Q: The target is the large ribosomal RNA subunit accumulation protein YceD from Gammaproteobacteria bacterium.
Target sequence: MSENFPDQISPINFARNGKSIQQTLAIREFERACSMLANESGNLTVKLLFTLDESNLPILCGSVEATLQLNCQRCMEPMDITIESPFNMALIVKEAEEETLPEEYEALLVDEKTFSLRDFIEDELILAIPVIANHAADQCGATQFLQDATELPSKERENPFQVLEQLKK
Starting binder sequence: QKKFYAIKEKIYKLFKYAIYLFFLIIYKKRKDNFSDNEEIRYKALERRIRKRMDKLAEELKKILKQ

Structure prediction before any mutation:
Amino acid sequence: MSENFPDQISPINFARNGKSIQQTLAIREFERACSMLANESGNLTVKLLFTLDESNLPILCGSVEATLQLNCQRCMEPMDITIESPFNMALIVKEAEEETLPEEYEALLVDEKTFSLRDFIEDELILAIPVIANHAADQCGATQFLQDATELPSKERENPFQVLEQLKK
Amino acid sequence: QKKFYAIKEKIYKLFKYAIYLFFLIIYKKRKDNFSDNEEIRYKALERRIRKRMDKLAEELKKILKQ
Repeated sequence: MSENFPDQISPINFARNGKSIQQTLAIREFERACSMLANESGNLTVKLLFTLDESNLPILCGSVEATLQLNCQRCMEPMDITIESPFNMALIVKEAEEETLPEEYEALLVDEKTFSLRDFIEDELILAIPVIANHAADQCGATQFLQDATELPSKERENPFQVLEQLKK
Repeated sequence: QKKFYAIKEKIYKLFKYAIYLFFLIIYKKRKDNFSDNEEIRYKALERRIRKRMDKLAEELKKILKQ
């Protein structure tokens, strides 16, 4: 576990102090995200800037980038996937503040006393993980296996499409 | 066509977000006690997912207009 990556923070105070974080973390540190992956190998790079904009609005901008392994849905072998989740968020403490935000920001509702940065990062990571992952057709062992199976040396006797046409009426 | 792939991508993202929103709502209903910080985090996450879905839906409507 990375001891120098903060967890419980005061996000609006971080913004007032202009805190910047750029760090690579092991994916195994994020247990909820790991349950969606083929294994715990991999890293994510977190780039965060807590600051004030020109109007003294506290913001958090940055990105989560990761190379993960997911199981290919065709061959069930692990495959590498690269994800990137950029964000540009205004830190708000009251829901009503969202209605007045510039269009460039997403709202992030926070409690200054009880904000977990690790939970926030993990939530963004989970939202970026695709639901379905497949190798490219030319890089999947199942595609090669299926092609070989369908090209068995057998006599072509009937076109299945022609059989279906006969059943129409 | 470039328009068809943009539509597919947005529909896929909407479906993904809908799945995650569904699981979040079910999880919130099954859990009896939230600490104050858990409640705020789940509320913020639900609002974020819904807002991203709304934005995708609006972009999709613009693409589909005649």
Structures and shifts in binding alike are computed here, and none has been measured. The first edit is arginine 41 to tyrosine, in the binder's helix 2. Arg41 forms salt bridges with the target's Asp119 and Asp123, but it also sits close to the target's Arg32, a like charge. What happens?

A: The edited design is expected to be a stronger binder, so tyrosine 41 joins the template. Tyr41 still packs against Asp119 and hydrogen-bonds to Asp123. A likely reason is that a neutral side chain keeps a polar link to the acids without repelling Arg32.

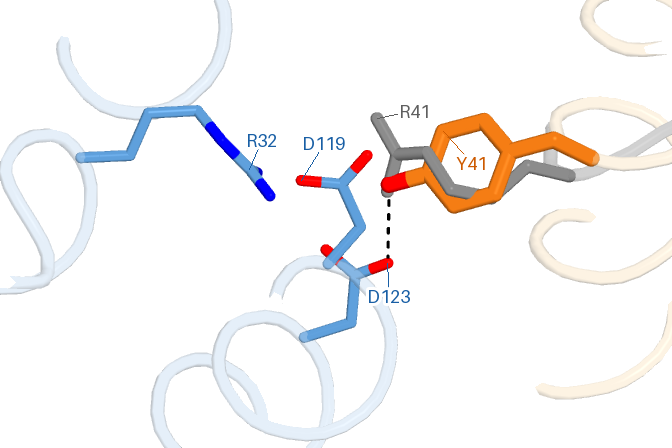
Arginine 41 to tyrosine, with the old side chain in gray, the new one in orange and the target's Arg32, Asp119 and Asp123 in blue. Throughout, dashed lines are the polar contacts of just the one model drawn; the text counts only contacts that most of the models share.

Q: Next is arginine 48 to histidine, also in helix 2. Arg48 packs on the target's Met89 and Phe120 and forms a salt bridge with Glu124. Can histidine take over?

A: It is expected to be a much weaker binder, and the template keeps Arg48. The model settles on no reliable placement for the variant, so there are no new contacts to read. Histidine is shorter and mostly uncharged at neutral pH, which probably makes it a poor partner for Glu124.

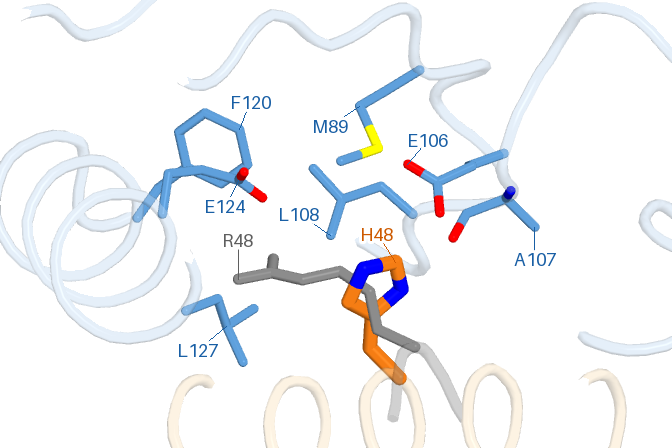
Arginine 48 to histidine, shown with the target's Met89, Glu106, Ala107, Leu108, Phe120, Glu124 and Leu127.

Q: In helix 1, tyrosine 27 to alanine. Tyr27 has no lasting contact with the target in this template. Does removing its ring matter?

A: Hardly: the variant is expected to bind about as well as the template, which stays unchanged. Ala27 makes no lasting contact either, so little at the interface is altered.

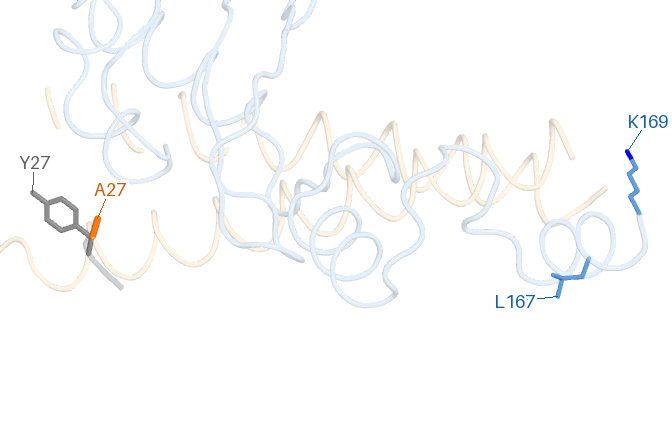
Tyrosine 27 to alanine, shown with the target's Leu167 and Lys169.

Q: Now two edits together: lysine 16 to arginine in helix 1 and arginine 48 to tyrosine in helix 2. Lys16 hydrogen-bonds to the backbone of the target's Ile126, Leu127 and Ile129, and packs on Leu127 and Val131. Arg48 has the contacts already described.

A: The pair is expected to be a much weaker binder, so neither edit is kept. Again no trustworthy placement emerges. Tyrosine, like histidine, cannot replace arginine's full positive charge beside Glu124, which may be part of the problem. The share due to arginine 16 can't be separated.

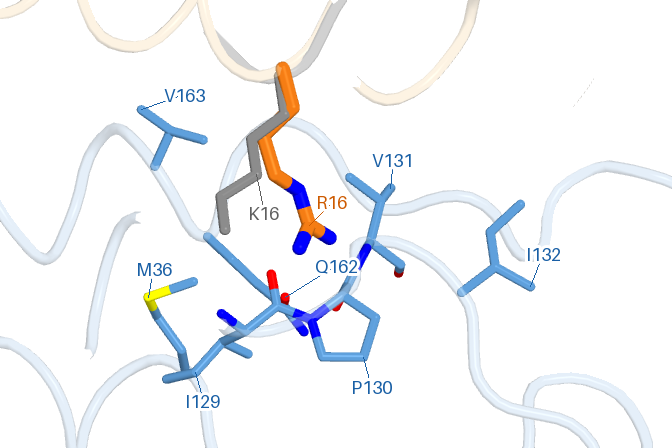
Lysine 16 to arginine, with the variant laid onto the earlier design's pose, near the target's Met36, Ile129, Pro130, Val131, Ile132, Gln162 and Val163.

Q: What about leucine 45 to serine, in helix 2? Leu45 packs on the target's Asp123.

A: This one is expected to be a much weaker binder, and Leu45 stays. Ser45 does hydrogen-bond to Asp123, but the binder shifts its pose and Lys43 no longer packs on the target's Leu109. The loss of leucine's nonpolar bulk is a plausible cause, and the new hydrogen bond does not seem to make up for it.

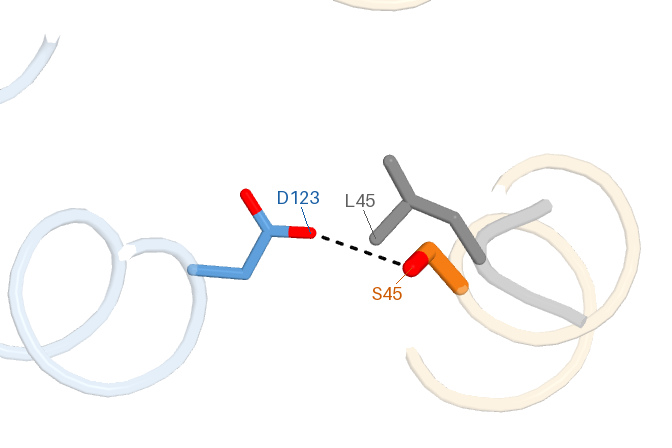
Leucine 45 to serine, shown with the target's Asp123.

Q: Two helix 2 edits come next: asparagine 37 to serine and alanine 44 to serine. Asn37 only grazes the target's Asp111 and Thr114, while Ala44 packs on Leu109.

A: Together they are expected to make a stronger binder, and both enter the template. Ser37 touches the target as lightly as asparagine did. Ser44 still packs on Leu109 and adds a hydrogen bond to its backbone, while Arg48 gains a salt bridge with Asp123. The added polar contact at 44 may help, though the two edits were not tried apart.

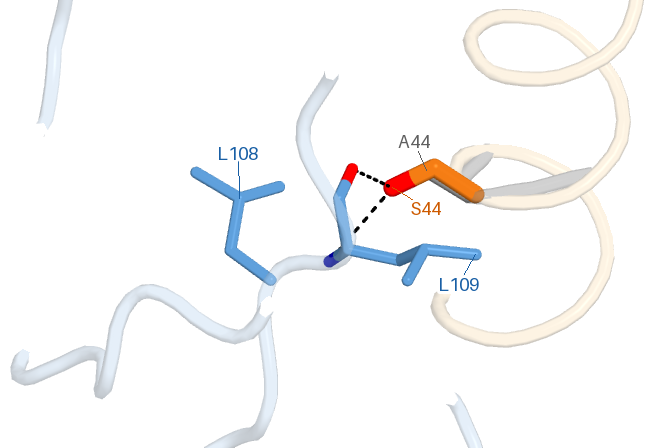
Alanine 44 to serine, shown with the target's Leu108 and Leu109.

Q: From that template, arginine 30 to leucine in helix 1 is paired with serine 44 to threonine in helix 2. Arg30 has no lasting target contact. Ser44 packs on Leu109 and hydrogen-bonds to its backbone.

A: The pair is expected to be a much weaker binder, so Arg30 and Ser44 remain. Thr44 keeps both of serine's contacts, and Leu30 makes none. Elsewhere, Lys43 loses its packing on Leu109 and Arg48 its salt bridge with Asp123. These losses fit the direction, but the contacts don't show which edit causes them or why the drop is so large.

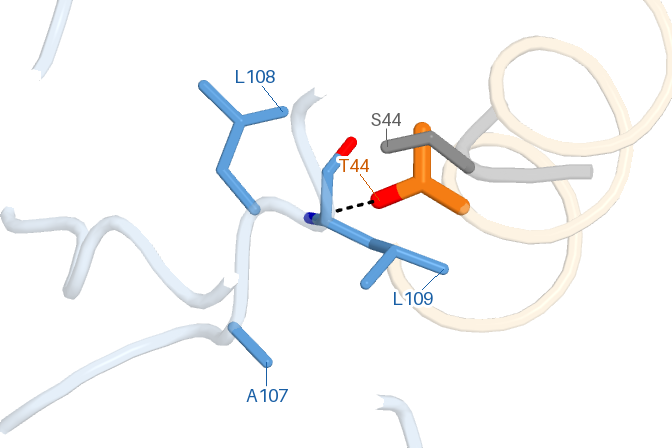
Serine 44 to threonine, shown with the target's Ala107, Leu108 and Leu109.

Q: Phenylalanine 23 to glutamate, in helix 1: Phe23 has no lasting contact with the target. What does a negative charge do there?

A: It is expected to give a stronger binder, and glutamate 23 is carried forward. Glu23 packs on the target's Pro160, and its backbone, not its side chain, hydrogen-bonds to Asn159. One possible reason is that a charged side chain is more at ease near water than a phenylalanine with no steady partner. No salt bridge from Glu23 to the target appears.

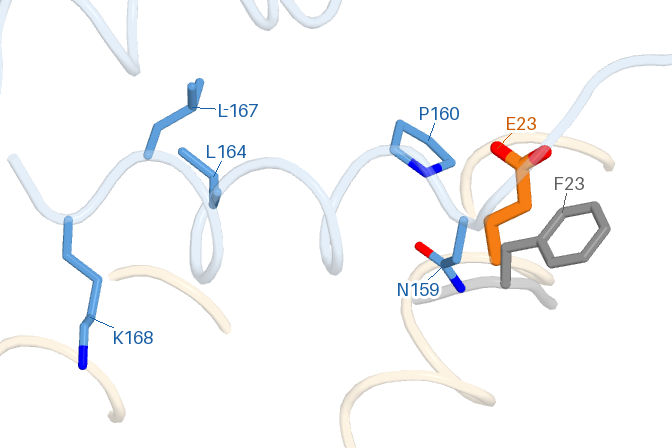
Phenylalanine 23 to glutamate, shown with the target's Asn159, Pro160, Leu164, Leu167 and Lys168.

Q: The next edit is tyrosine 42 to methionine, in helix 2. Tyr42 packs on the target's Phe161.

A: Predicted binding is about level with the template, so Tyr42 stays. Met42 loses the contact with Phe161, while Tyr41 now packs on Asp123 as well. The ring at 42 therefore looks dispensable, at least in this setting.

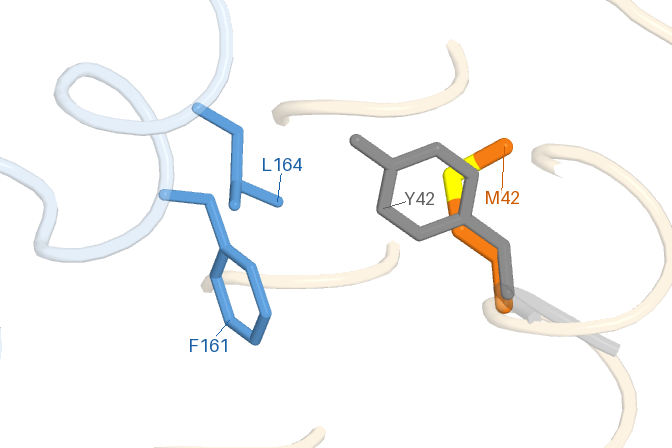
Tyrosine 42 to methionine, shown with the target's Phe161 and Leu164.

Q: This round combines tyrosine 20 to phenylalanine in helix 1 with arginine 47 to methionine in helix 2. Tyr20 hydrogen-bonds to the target's Arg32 and Asp123 and packs on Ile126, Leu127, Pro160 and Phe161. Arg47 packs on Glu95 and forms salt bridges with Glu95 and Glu98.

A: The double variant is expected to be a weaker binder, and neither edit is kept. Phe20 packs only on Ile126 and Leu127. Met47 packs on Glu95, Glu98 and Leu109, but without salt bridges. The pose shifts, and Arg48 loses its link to Asp123. Losing a positive charge beside two glutamates is a likely handicap, but this pair alone can't assign the blame.

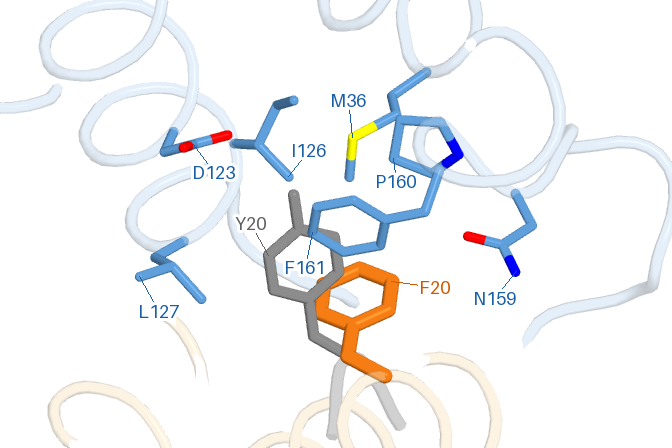
Tyrosine 20 to phenylalanine, shown with the target's Met36, Asp123, Ile126, Leu127, Asn159, Pro160 and Phe161.

Q: Tyrosine 20 to phenylalanine returns, now with tyrosine 27 to glutamate, also in helix 1. In the current template Tyr27 does reach the target: it packs on Phe161, Gln162 and Glu165 and hydrogen-bonds to Glu165.

A: The result is expected to bind about as well as the template, which does not change. Phe20 packs on Asp123, Ile126 and Leu127 but has no hydroxyl for the old hydrogen bonds. Glu27 makes no lasting contact. Evidently the contacts lost at both positions count for little in the prediction.

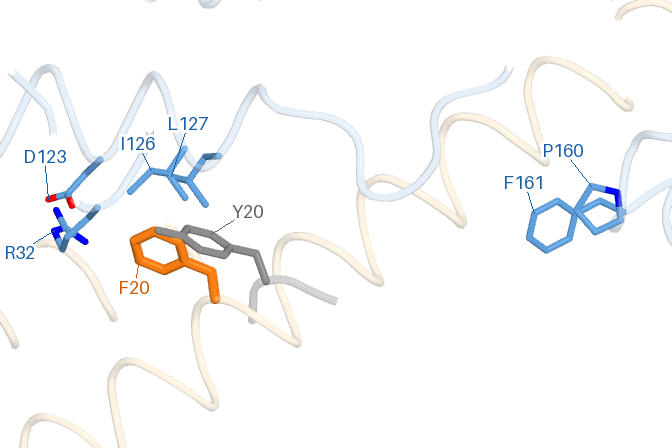
Tyrosine 20 to phenylalanine, shown with the target's Arg32, Asp123, Ile126, Leu127, Pro160 and Phe161.

Q: And tyrosine 27 to glutamate by itself, with the same starting contacts?

A: Again there is no real change in expected binding, and Tyr27 stays. Glu27 lacks any steady contact, as might be expected of a negative side chain near Glu165. Arg48 swaps its salt bridge with Asp123 for packing on Met89.

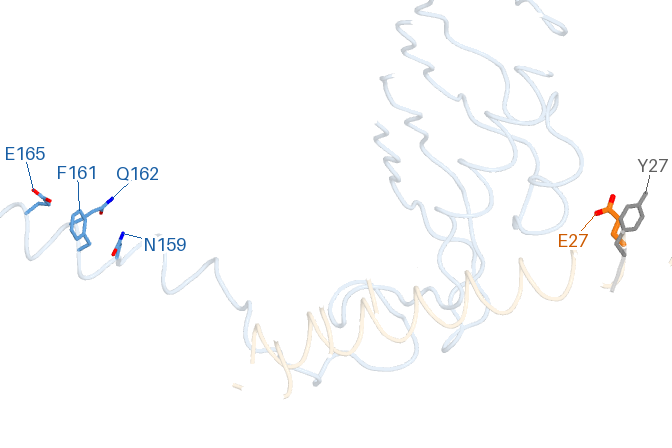
Tyrosine 27 to glutamate, shown with the target's Asn159, Phe161, Gln162 and Glu165.

Q: Keep that glutamate 27 edit and add lysine 16 to aspartate, both in helix 1. Lys16 hydrogen-bonds to the backbone of Ile126 and Ile129 and packs on Ile126, Leu127, Ile129 and Val131. Does reversing its charge hurt?

A: Not noticeably: the pair is expected to match the template, which is retained. Asp16 packs on the target's Pro130 and Val131 and hydrogen-bonds to the backbone of Val131. Lysine's partners here are backbone and nonpolar groups rather than acids, which may be why its charge is not essential.

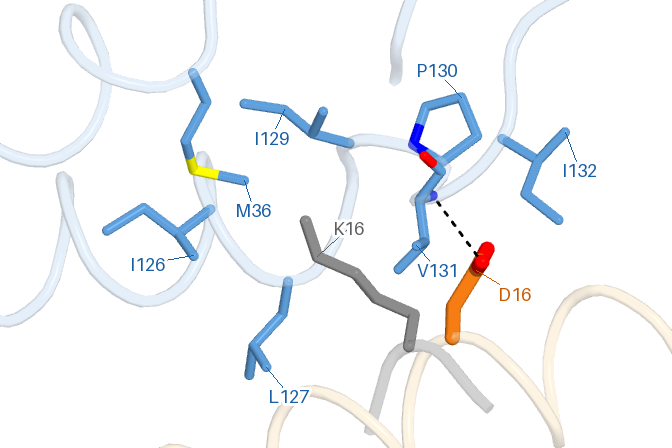
Lysine 16 to aspartate, shown with the target's Met36, Ile126, Leu127, Ile129, Pro130, Val131 and Ile132.

Q: In helix 2, leucine 45 to phenylalanine is joined by arginine 48 to glycine. Leu45 packs on Asp123 and Phe161. Arg48 packs on Phe120 and forms salt bridges with Asp123 and Glu124.

A: This combination is expected to be a weaker binder, so both original residues stay. Phe45 packs on Phe120, Asp123 and Leu127, but Gly48 only brushes Glu106, and the pose shifts. Glycine offers no charge to the acids, a probable cost, although the effect of phenylalanine 45 remains unresolved.

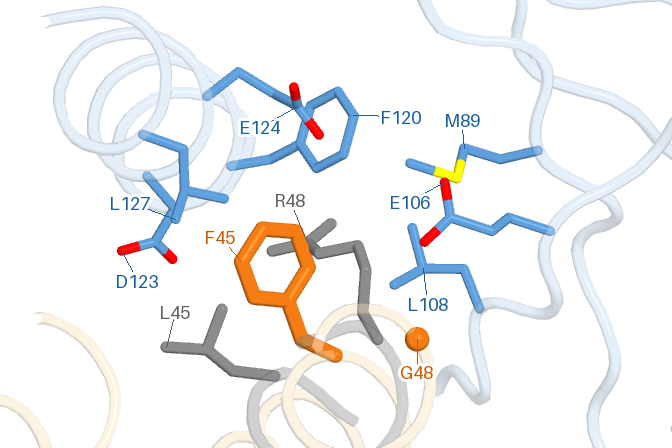
Leucine 45 to phenylalanine and arginine 48 to glycine, shown with the target's Met89, Glu106, Leu108, Phe120, Asp123, Glu124 and Leu127.

Q: Leucine 24 to glutamine in helix 1, together with arginine 48 to methionine in helix 2? Leu24 packs on Phe161, and Arg48 has the contacts just given.

A: The pair is expected to be a much weaker binder, and the template holds. Gln24 has no steady contact. Met48 packs on Met89 and Glu106 but forms no salt bridge, and the pose shifts. Methionine has length without charge, so the missing positive charge is again a likely factor; glutamine 24 may contribute too.

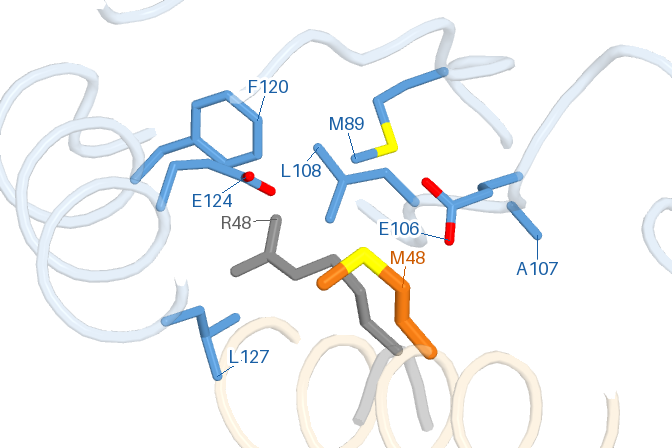
Arginine 48 to methionine, shown with the target's Met89, Glu106, Ala107, Leu108, Phe120, Glu124 and Leu127.

Q: Finally, arginine 47 to methionine alone. Arg47 packs on Glu95 and pairs with Glu95 and Glu98. Is it enough to change the outlook?

A: Yes, it is expected to be a weaker binder, and Arg47 stays. Met47 packs on Glu95, Glu98 and Leu109 but cannot form salt bridges, the likeliest reason for the decline. Arg48 also loses its link to Asp123.

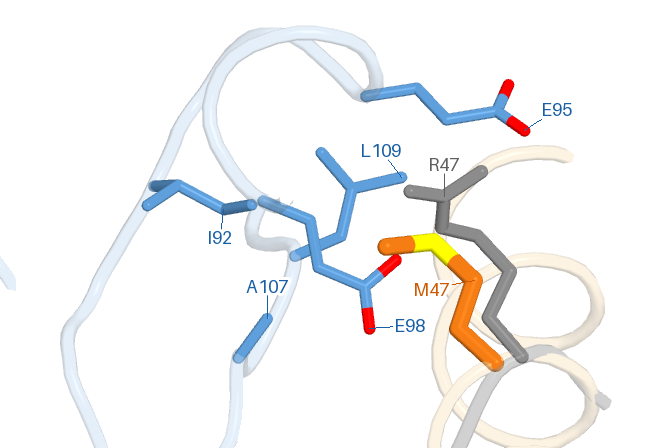
Arginine 47 to methionine, shown with the target's Ile92, Glu95, Glu98, Ala107 and Leu109.

Q: Which design is best overall?

A: The template with glutamate 23, serine 37, tyrosine 41 and serine 44. It is expected to be a much stronger binder than the starting design.
Final binder sequence: QKKFYAIKEKIYKLFKYAIYLFELIIYKKRKDNFSDSEEIYYKSLERRIRKRMDKLAEELKKILKQ

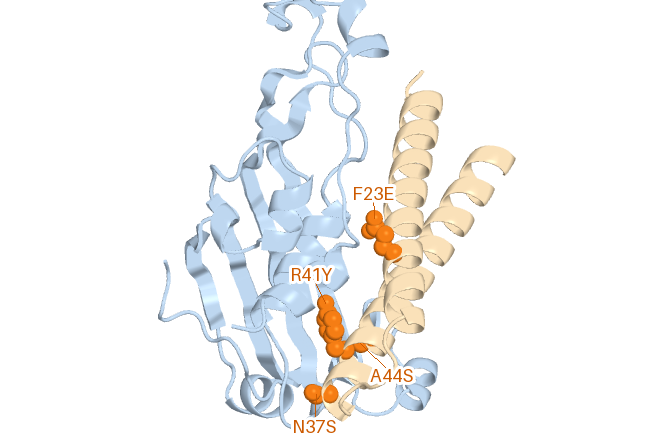
The whole final complex, with the target in pale blue, the binder in pale orange and the side chains that differ from the start as orange spheres.

Q: What, then, does this target want from a binder?

A: The predictions favor a helix 2 that brings positive charge to the target's acidic patch. Arg48, facing Asp123 and Glu124, is the clearest case: histidine alone is predicted to be much weaker, and tyrosine, glycine and methionine all appear in weaker combinations. Arg47, facing Glu95 and Glu98, should also stay positive. Lys43 and Arg52 make similar salt bridges but were not tested.

Charge is not welcome everywhere. Near the target's Arg32, position 41 favors tyrosine over arginine. Position 45 favors nonpolar leucine over small, polar serine; phenylalanine is unresolved. Serine suits position 44 beside Leu109, though its benefit came together with serine 37, and the setback with threonine came together with leucine 30.

Helix 1 lies along the target's Ile126 to Ile132 stretch and its Pro160 and Phe161. Glutamate is favored at 23. Position 27 tolerates alanine or glutamate, and 20 tolerates phenylalanine and 16 aspartate, each when paired with glutamate 27. Leu24 is best left nonpolar for now, since glutamine was tried only beside a damaging kind of change at 48.

Above all, avoid giving up the arginines at 47 and 48, and don't judge an edit by its new contacts alone: serine 45 gains a hydrogen bond and is still predicted to bind much less well.